Client: What surface does the binder cover on this DUF305 domain-containing protein from Geodermatophilaceae?

The target: MAASVALSACSGGADPSSARSSTSVPAEATFNTADVTFAQSMIPHHEQAVEMADLVADRSTNPDVLDLAGRIQAAQGPEIDVLNGWLDSWGANNSDDTSGMAHSGMSGMMTEDDMSSLETASGVDFDRMWLQLMLEHHTGAVGMAQTEIADGEDPAAIALAQDIQSSQGAEITEMEQLLQSLSTQ

The starting binder: SIAALFAAILFLLPVLKHYAIQMREARRQGDEEGYREAERYFEIAREAHRIVVREYKRRKREERRRR

Backbone model:
Amino acid sequence: MAASVALSACSGGADPSSARSSTSVPAEATFNTADVTFAQSMIPHHEQAVEMADLVADRSTNPDVLDLAGRIQAAQGPEIDVLNGWLDSWGANNSDDTSGMAHSGMSGMMTEDDMSSLETASGVDFDRMWLQLMLEHHTGAVGMAQTEIADGEDPAAIALAQDIQSSQGAEITEMEQLLQSLSTQ
Amino acid sequence: SIAALFAAILFLLPVLKHYAIQMREARRQGDEEGYREAERYFEIAREAHRIVVREYKRRKREERRRR
């Protein structure tokens, strides 16, 4: 008994020996600022990727571009809901909305001019432009995922970041190959 | 439902890819009739995809407003 009390040495109005337990939130599987930044930044990033993928069906007949757009919609659309759910559970609002602080160059985001150019293109010109912009876009996502893997604490967020790094890394290689196949000097 | 619309979107993309492959193959073979037939089905799927995506996005916006 006395030894436990010495451990709790917090008898001075601090805490009973269970102070650590009584202040516990759901396990130290809690989140940190890196997890929040990852989710806040990745949501608009994913939203733009889905928007870009939505343009493909009306503008391309390239089966490889159509296939990649489908994979993006299938993966990134549901991930937006997951990321929002985490922010809600963490009590963190997405502060990356368009309050004038959006940065298209950070993380590979398209500008409004890029999006307008893409929307007015078709055929091979669309395919080349789309692949070029999506490659940059994916490169940004991989960078954000690497930061989350390195600095995050939430196991689910880290797992998603690892999935993003792996799958979008492979898609970057695929897009590089497709661009080479479309290219003549 | 929103889920049903999303599933339809995911179903239609492989259909578009399928007919795009048929168009590419017909062109490689010089098969003009095959190309036009595949193109017809591609355009039908494209229109269906456009309609489903529009409705899906509309319902997602409405879902976001309800709290």

Consultant: Its two helices cover a mostly helical patch, including the target's small Ala57 and Gly70, nonpolar Pro63 and Leu66, and several aspartates. All structures and binding effects here are computed, with no experimental measurements behind them.

Client: What happens with valine in place of the binder's Ala20 and lysine in place of Arg46?

Consultant: Ala20 touches target Pro63, while Arg46 lies against Ala57 and Asp58 and hydrogen-bonds to the backbone of Ala57 and Ser60. This design ranks far lower, with no reliable pose. Lysine may not reproduce those bonds, or valine may crowd its neighbours.

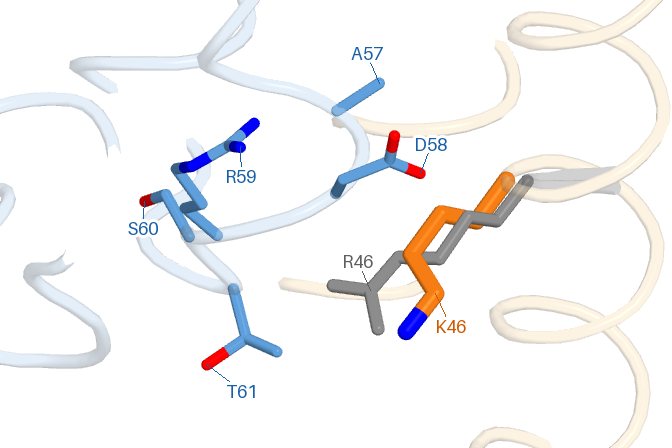
Lysine replacing Arg46, overlaid on the earlier pose near Ala57 and Ser60, with old side chain gray, new orange and target blue. Dashes in these pictures mark polar contacts in a single prediction; a bond that most other predictions lack is treated as absent in the text.

Client: And glycine in place of Ala20, with arginine in place of Lys60?

Consultant: Ala20 rests on target Pro63; Lys60 only grazes Asp81. The result is a predicted loss. The pose shifts and Arg60 forms a salt bridge with Asp81, but Gly20 hardly reaches the target. Glycine's flexibility may also unsettle the helix.

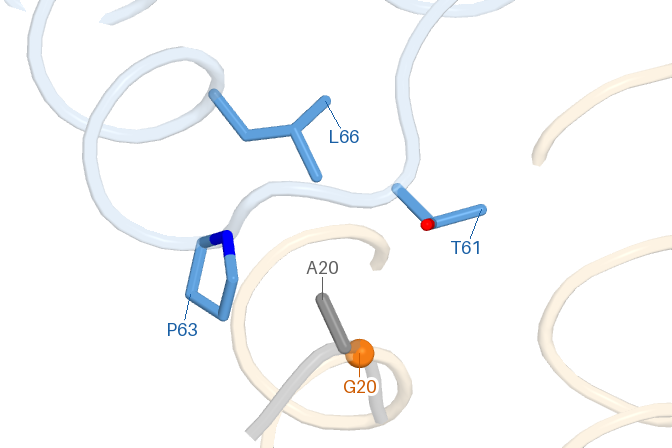
Glycine replacing Ala20, near target Thr61, Pro63 and Leu66.

Client: What about glutamate in place of Arg28?

Consultant: Arg28 has no lasting target contact. The design ranks higher and becomes the running best. The pose shifts, but Glu28 has no steady partner either, so contacts leave the gain unexplained.

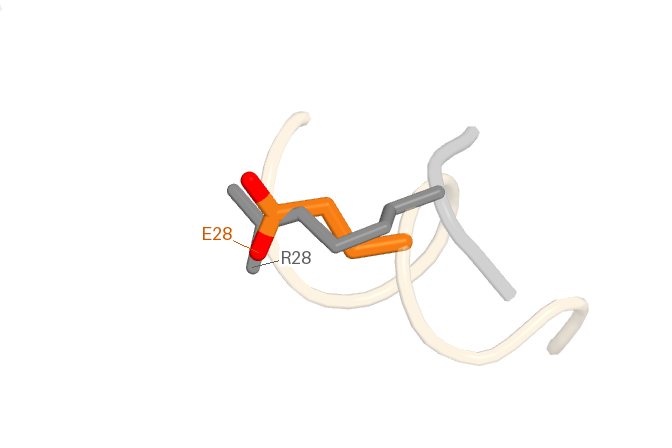
Glutamate replacing Arg28, with no target residue close enough to draw.

Client: Aspartate in place of Leu10, and asparagine in place of Phe42?

Consultant: Leu10 covers target Ala74, and Phe42 covers Thr61 and Leu66. The design is predicted to bind far more weakly and finds no convincing pose. Putting polar groups on these nonpolar contacts probably costs both packing and hydration.

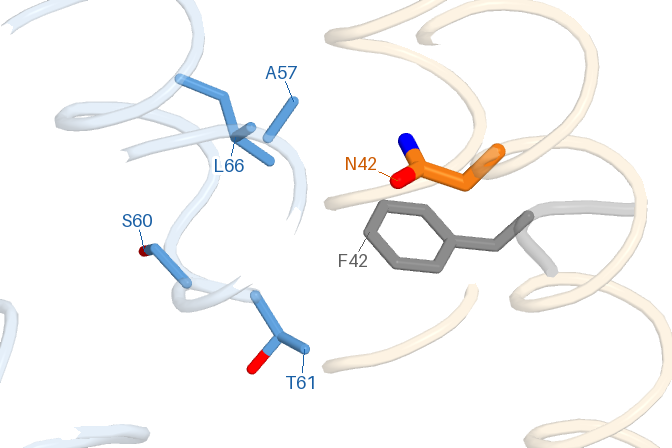
Asparagine replacing Phe42, near target Thr61 and Leu66.

Client: Histidine in place of Arg46, with leucine in place of His49?

Consultant: Arg46 bonds to the target backbone at Ala57 and Ser60, and His49 touches Ala57. This ranks far worse, without a dependable pose. Histidine may be too short for those bonds, though leucine could also be responsible.

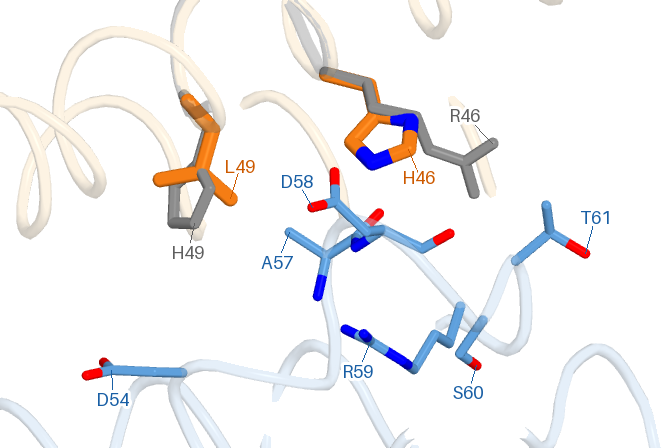
Histidine replacing Arg46 and leucine replacing His49, overlaid on the earlier pose near target Ala57 and Ser60.

Client: How about tryptophan in place of Leu13 and tyrosine in place of Lys17?

Consultant: Leu13 touches target Gly70; Lys17 lies on Pro63 and salt-bridges Asp67. The pair gives a large predicted gain and becomes the running best. Trp13 spreads over the target's Ala53, Val56, Ala57, Leu66, Ala69 and Gly70 and hydrogen-bonds to Gln73. Tyr17 still touches Pro63 and Asp67, without the salt bridge. Small target side chains seem to leave room for a broad ring, although the substitutions share the credit.

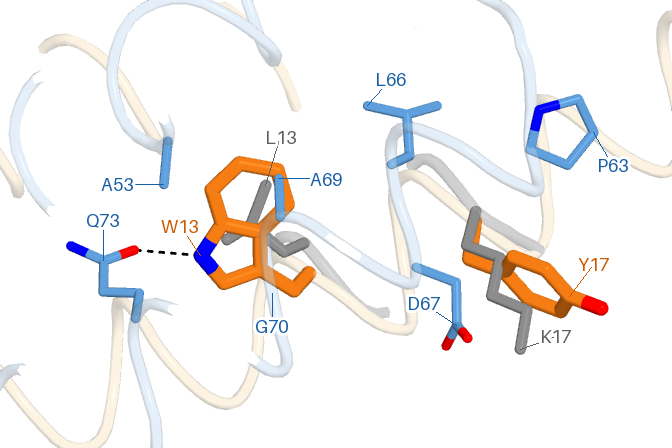
Tryptophan replacing Leu13 and tyrosine replacing Lys17, near target Pro63, Asp67, Gly70 and Gln73.

Client: Leucine in place of Phe42, and arginine in place of Val53?

Consultant: Phe42 sits against target Thr61 and Leu66, while Val53 just brushes Asp54. This design is predicted to bind more tightly and is the new running best. Arg53 forms salt bridges with target Glu51 and Asp54 and touches Gln73. Leu42 barely reaches Thr61, but the binder's Leu16 now meets Ala57 and Leu66. The added charge pairing plausibly outweighs any lost packing.

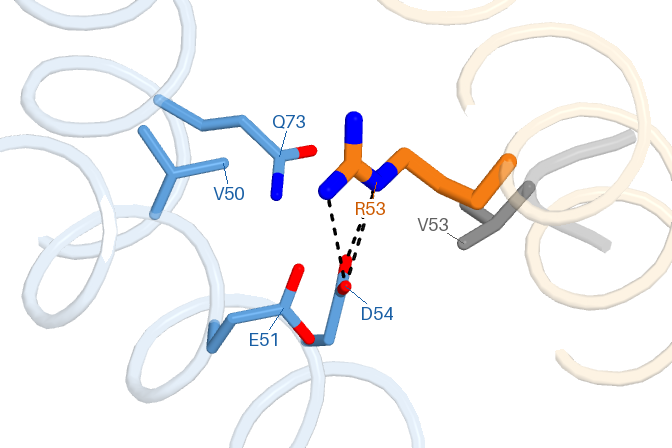
Arginine replacing Val53, near target Glu51, Asp54 and Gln73.

Client: Tyrosine in place of Arg46, plus glutamate in place of Arg53?

Consultant: Arg46 holds the target backbone at Ala57 and Ser60; Arg53 pairs with Glu51 and Asp54. The predicted loss is large. Tyr46 keeps only the Ser60 bond, and Glu53 brings negative charge beside Asp54, probably turning attraction into repulsion.

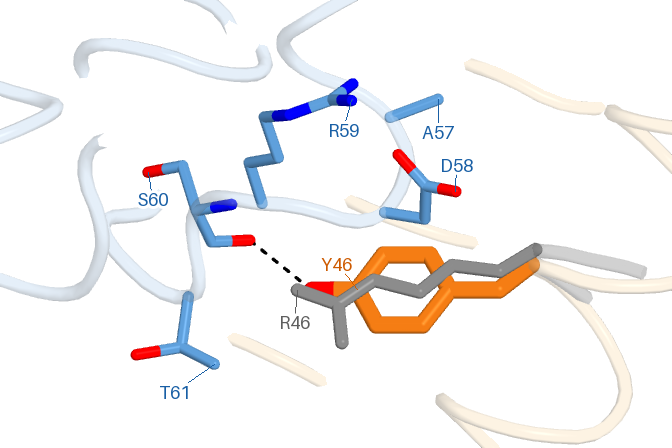
Tyrosine replacing Arg46, near target Ala57, Asp58 and Ser60.

Client: Lysine in place of Arg24?

Consultant: Arg24 lies on target Pro63 and salt-bridges Asp64. The design ranks about the same, so the running best stands. Lys24 loses the bridge and only skims Pro63, suggesting these contacts contribute little.

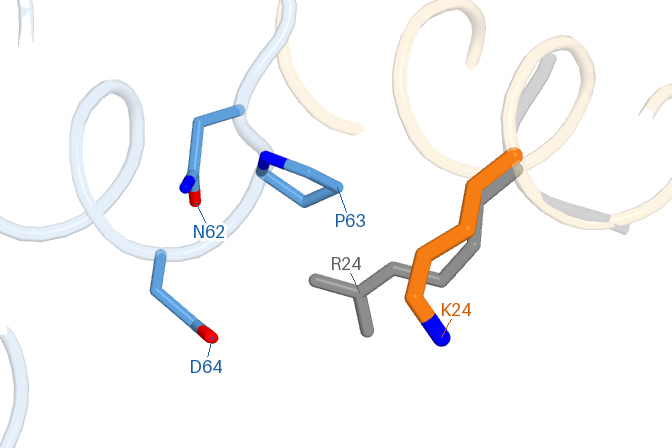
Lysine replacing Arg24, near target Pro63 and Asp64.

Client: Methionine in place of Trp13, with valine in place of Ala20?

Consultant: Trp13 spans the target from Ala53 to Gln73, and Ala20 touches Pro63. This ranks far lower. Met13 reaches only Ala69 and Gly70, while Val20 adds contacts with Thr61 and Leu66. Losing the ring's coverage is a likely cost, but valine may also displace neighbouring contacts.

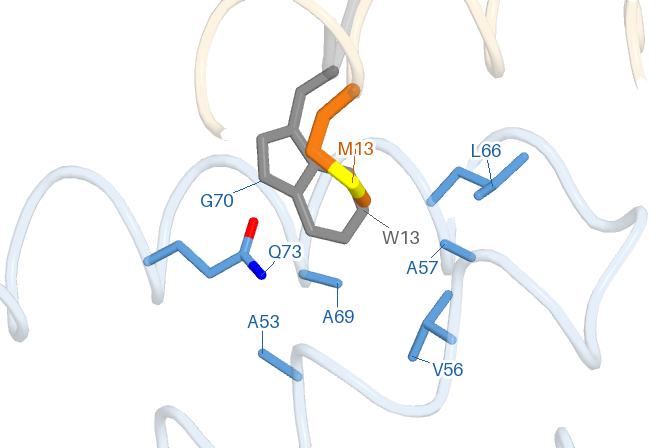
Methionine replacing Trp13, near target Ala69, Gly70 and Gln73.

Client: Tyrosine in place of Trp13, and glutamine in place of Arg53?

Consultant: Trp13 covers the patch around target Gly70 and bonds to Gln73; Arg53 pairs with Glu51 and Asp54. The design ranks worse. Tyr13 hydrogen-bonds to the backbone of target Ala53 but misses Ala57 and Leu66, and Gln53 offers Asp54 only a neutral hydrogen bond. Both look like partial stand-ins.

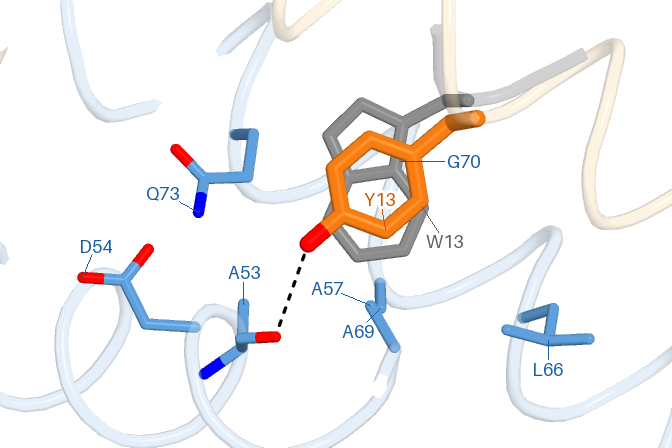
Tyrosine replacing Trp13, near target Ala53, Gly70 and Gln73.

Client: Glutamate in place of Lys60?

Consultant: In the running best, Lys60 salt-bridges target Asp81. The design is predicted to bind more weakly. Glu60 faces a like charge, which probably repels it, and the binder's His49 loses its contacts with Asp54 and Gln73.

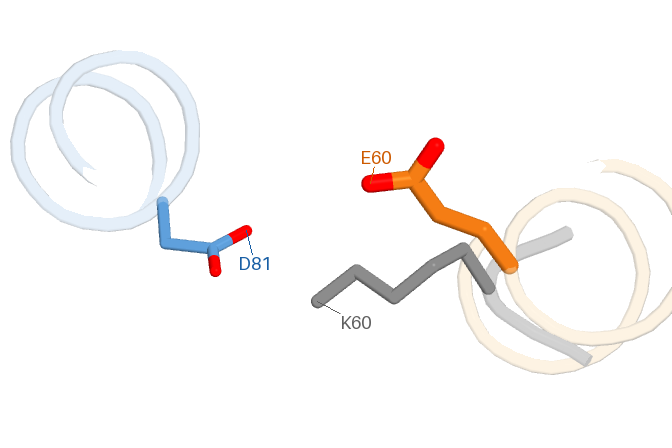
Glutamate replacing Lys60, near target Asp81.

Client: Arginine in place of Trp13, with glutamate in place of Arg53?

Consultant: Trp13 covers largely nonpolar target surface, and Arg53 engages Glu51 and Asp54. This brings a large predicted loss and no trustworthy pose. Charge on the nonpolar patch and an acid among acids could each contribute.

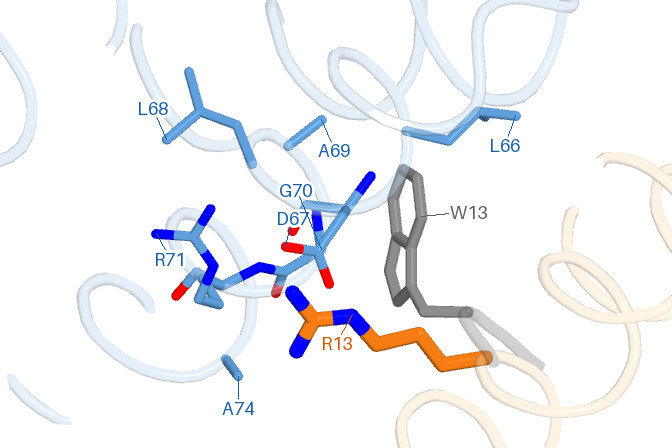
Arginine replacing Trp13, overlaid on the earlier pose near target Leu66, Ala69 and Gly70.

Client: Leucine in place of Trp13, and glutamine in place of Arg24?

Consultant: Trp13 fills the space around target Gly70; Arg24 meets Pro63 and Asp64. The design ranks far worse. Leu13 touches only Gly70, and Gln24 grazes Pro63. Since lysine gave up the same Asp64 bridge harmlessly, the missing tryptophan is the likelier cause.

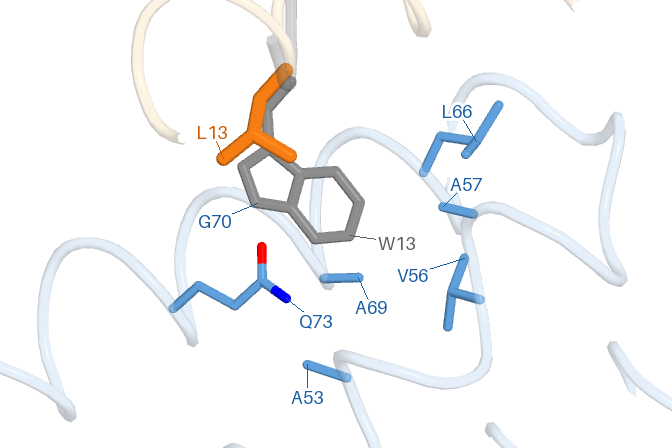
Leucine replacing Trp13, near target Leu66, Gly70 and Gln73.

Client: Tyrosine in place of Ile21?

Consultant: Ile21 rests against target Pro63. The ranking is essentially unchanged, and isoleucine stays. Tyr21 touches the same proline, so the larger ring apparently adds little, despite a new hydrogen bond from the binder's Arg24 to Asn62.

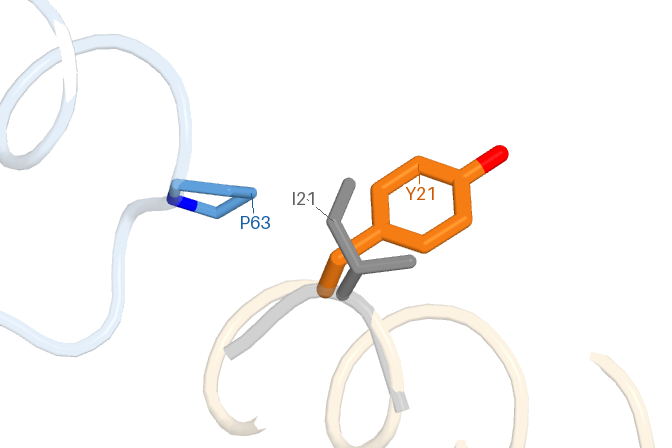
Tyrosine replacing Ile21, near target Pro63.

Client: Glutamate in place of Arg46?

Consultant: Arg46 lies along target Ala57, Asp58 and Arg59, bonding to the backbone of Ala57 and Ser60. This design ranks lower. Glu46 still touches Ala57 and Asp58 but loses those bonds, probably because a carboxylate cannot donate hydrogen bonds to backbone carbonyls.

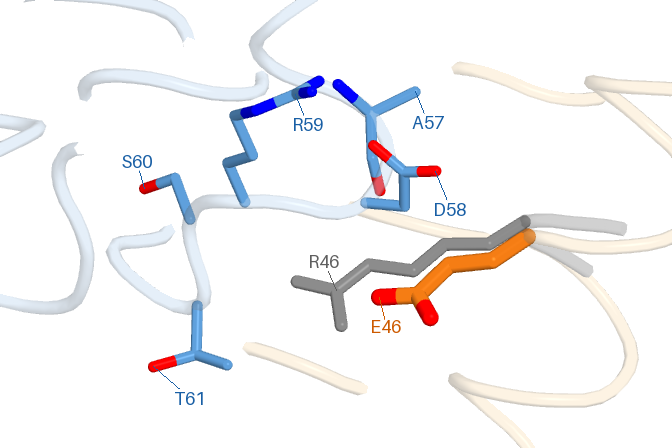
Glutamate replacing Arg46, near target Ala57, Asp58 and Ser60.

Client: Which design is best overall?

Consultant: The one carrying Trp13, Tyr17, Glu28, Leu42 and Arg53. It has a confidently modelled interface and is predicted to bind far more tightly than the start.

Its sequence: SIAALFAAILFLWPVLYHYAIQMREAREQGDEEGYREAERYLEIAREAHRIVRREYKRRKREERRRR

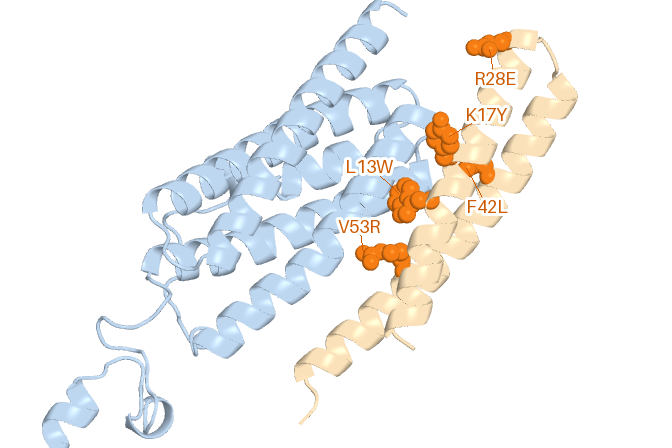
The final complex, with target pale blue, binder pale orange and substituted side chains as orange spheres.

Client: What does this target want from a binder?

Consultant: The predictions favor tryptophan at binder position 13, covering the patch around target Gly70 and bonding to Gln73, alongside Tyr17. Every design replacing that tryptophan ranks lower, though each carries another substitution. They also favor arginine at 46 for the target backbone, and positive side chains at 53 and 60 facing Glu51, Asp54 and Asp81. Positions 21 and 24 tolerate the alternatives tried. On weaker evidence from paired substitutions, keep alanine at 20 and nonpolar residues at 10 and 42. Above all, the predictions argue against giving up the ring at 13 or placing acids at 46, 53 or 60.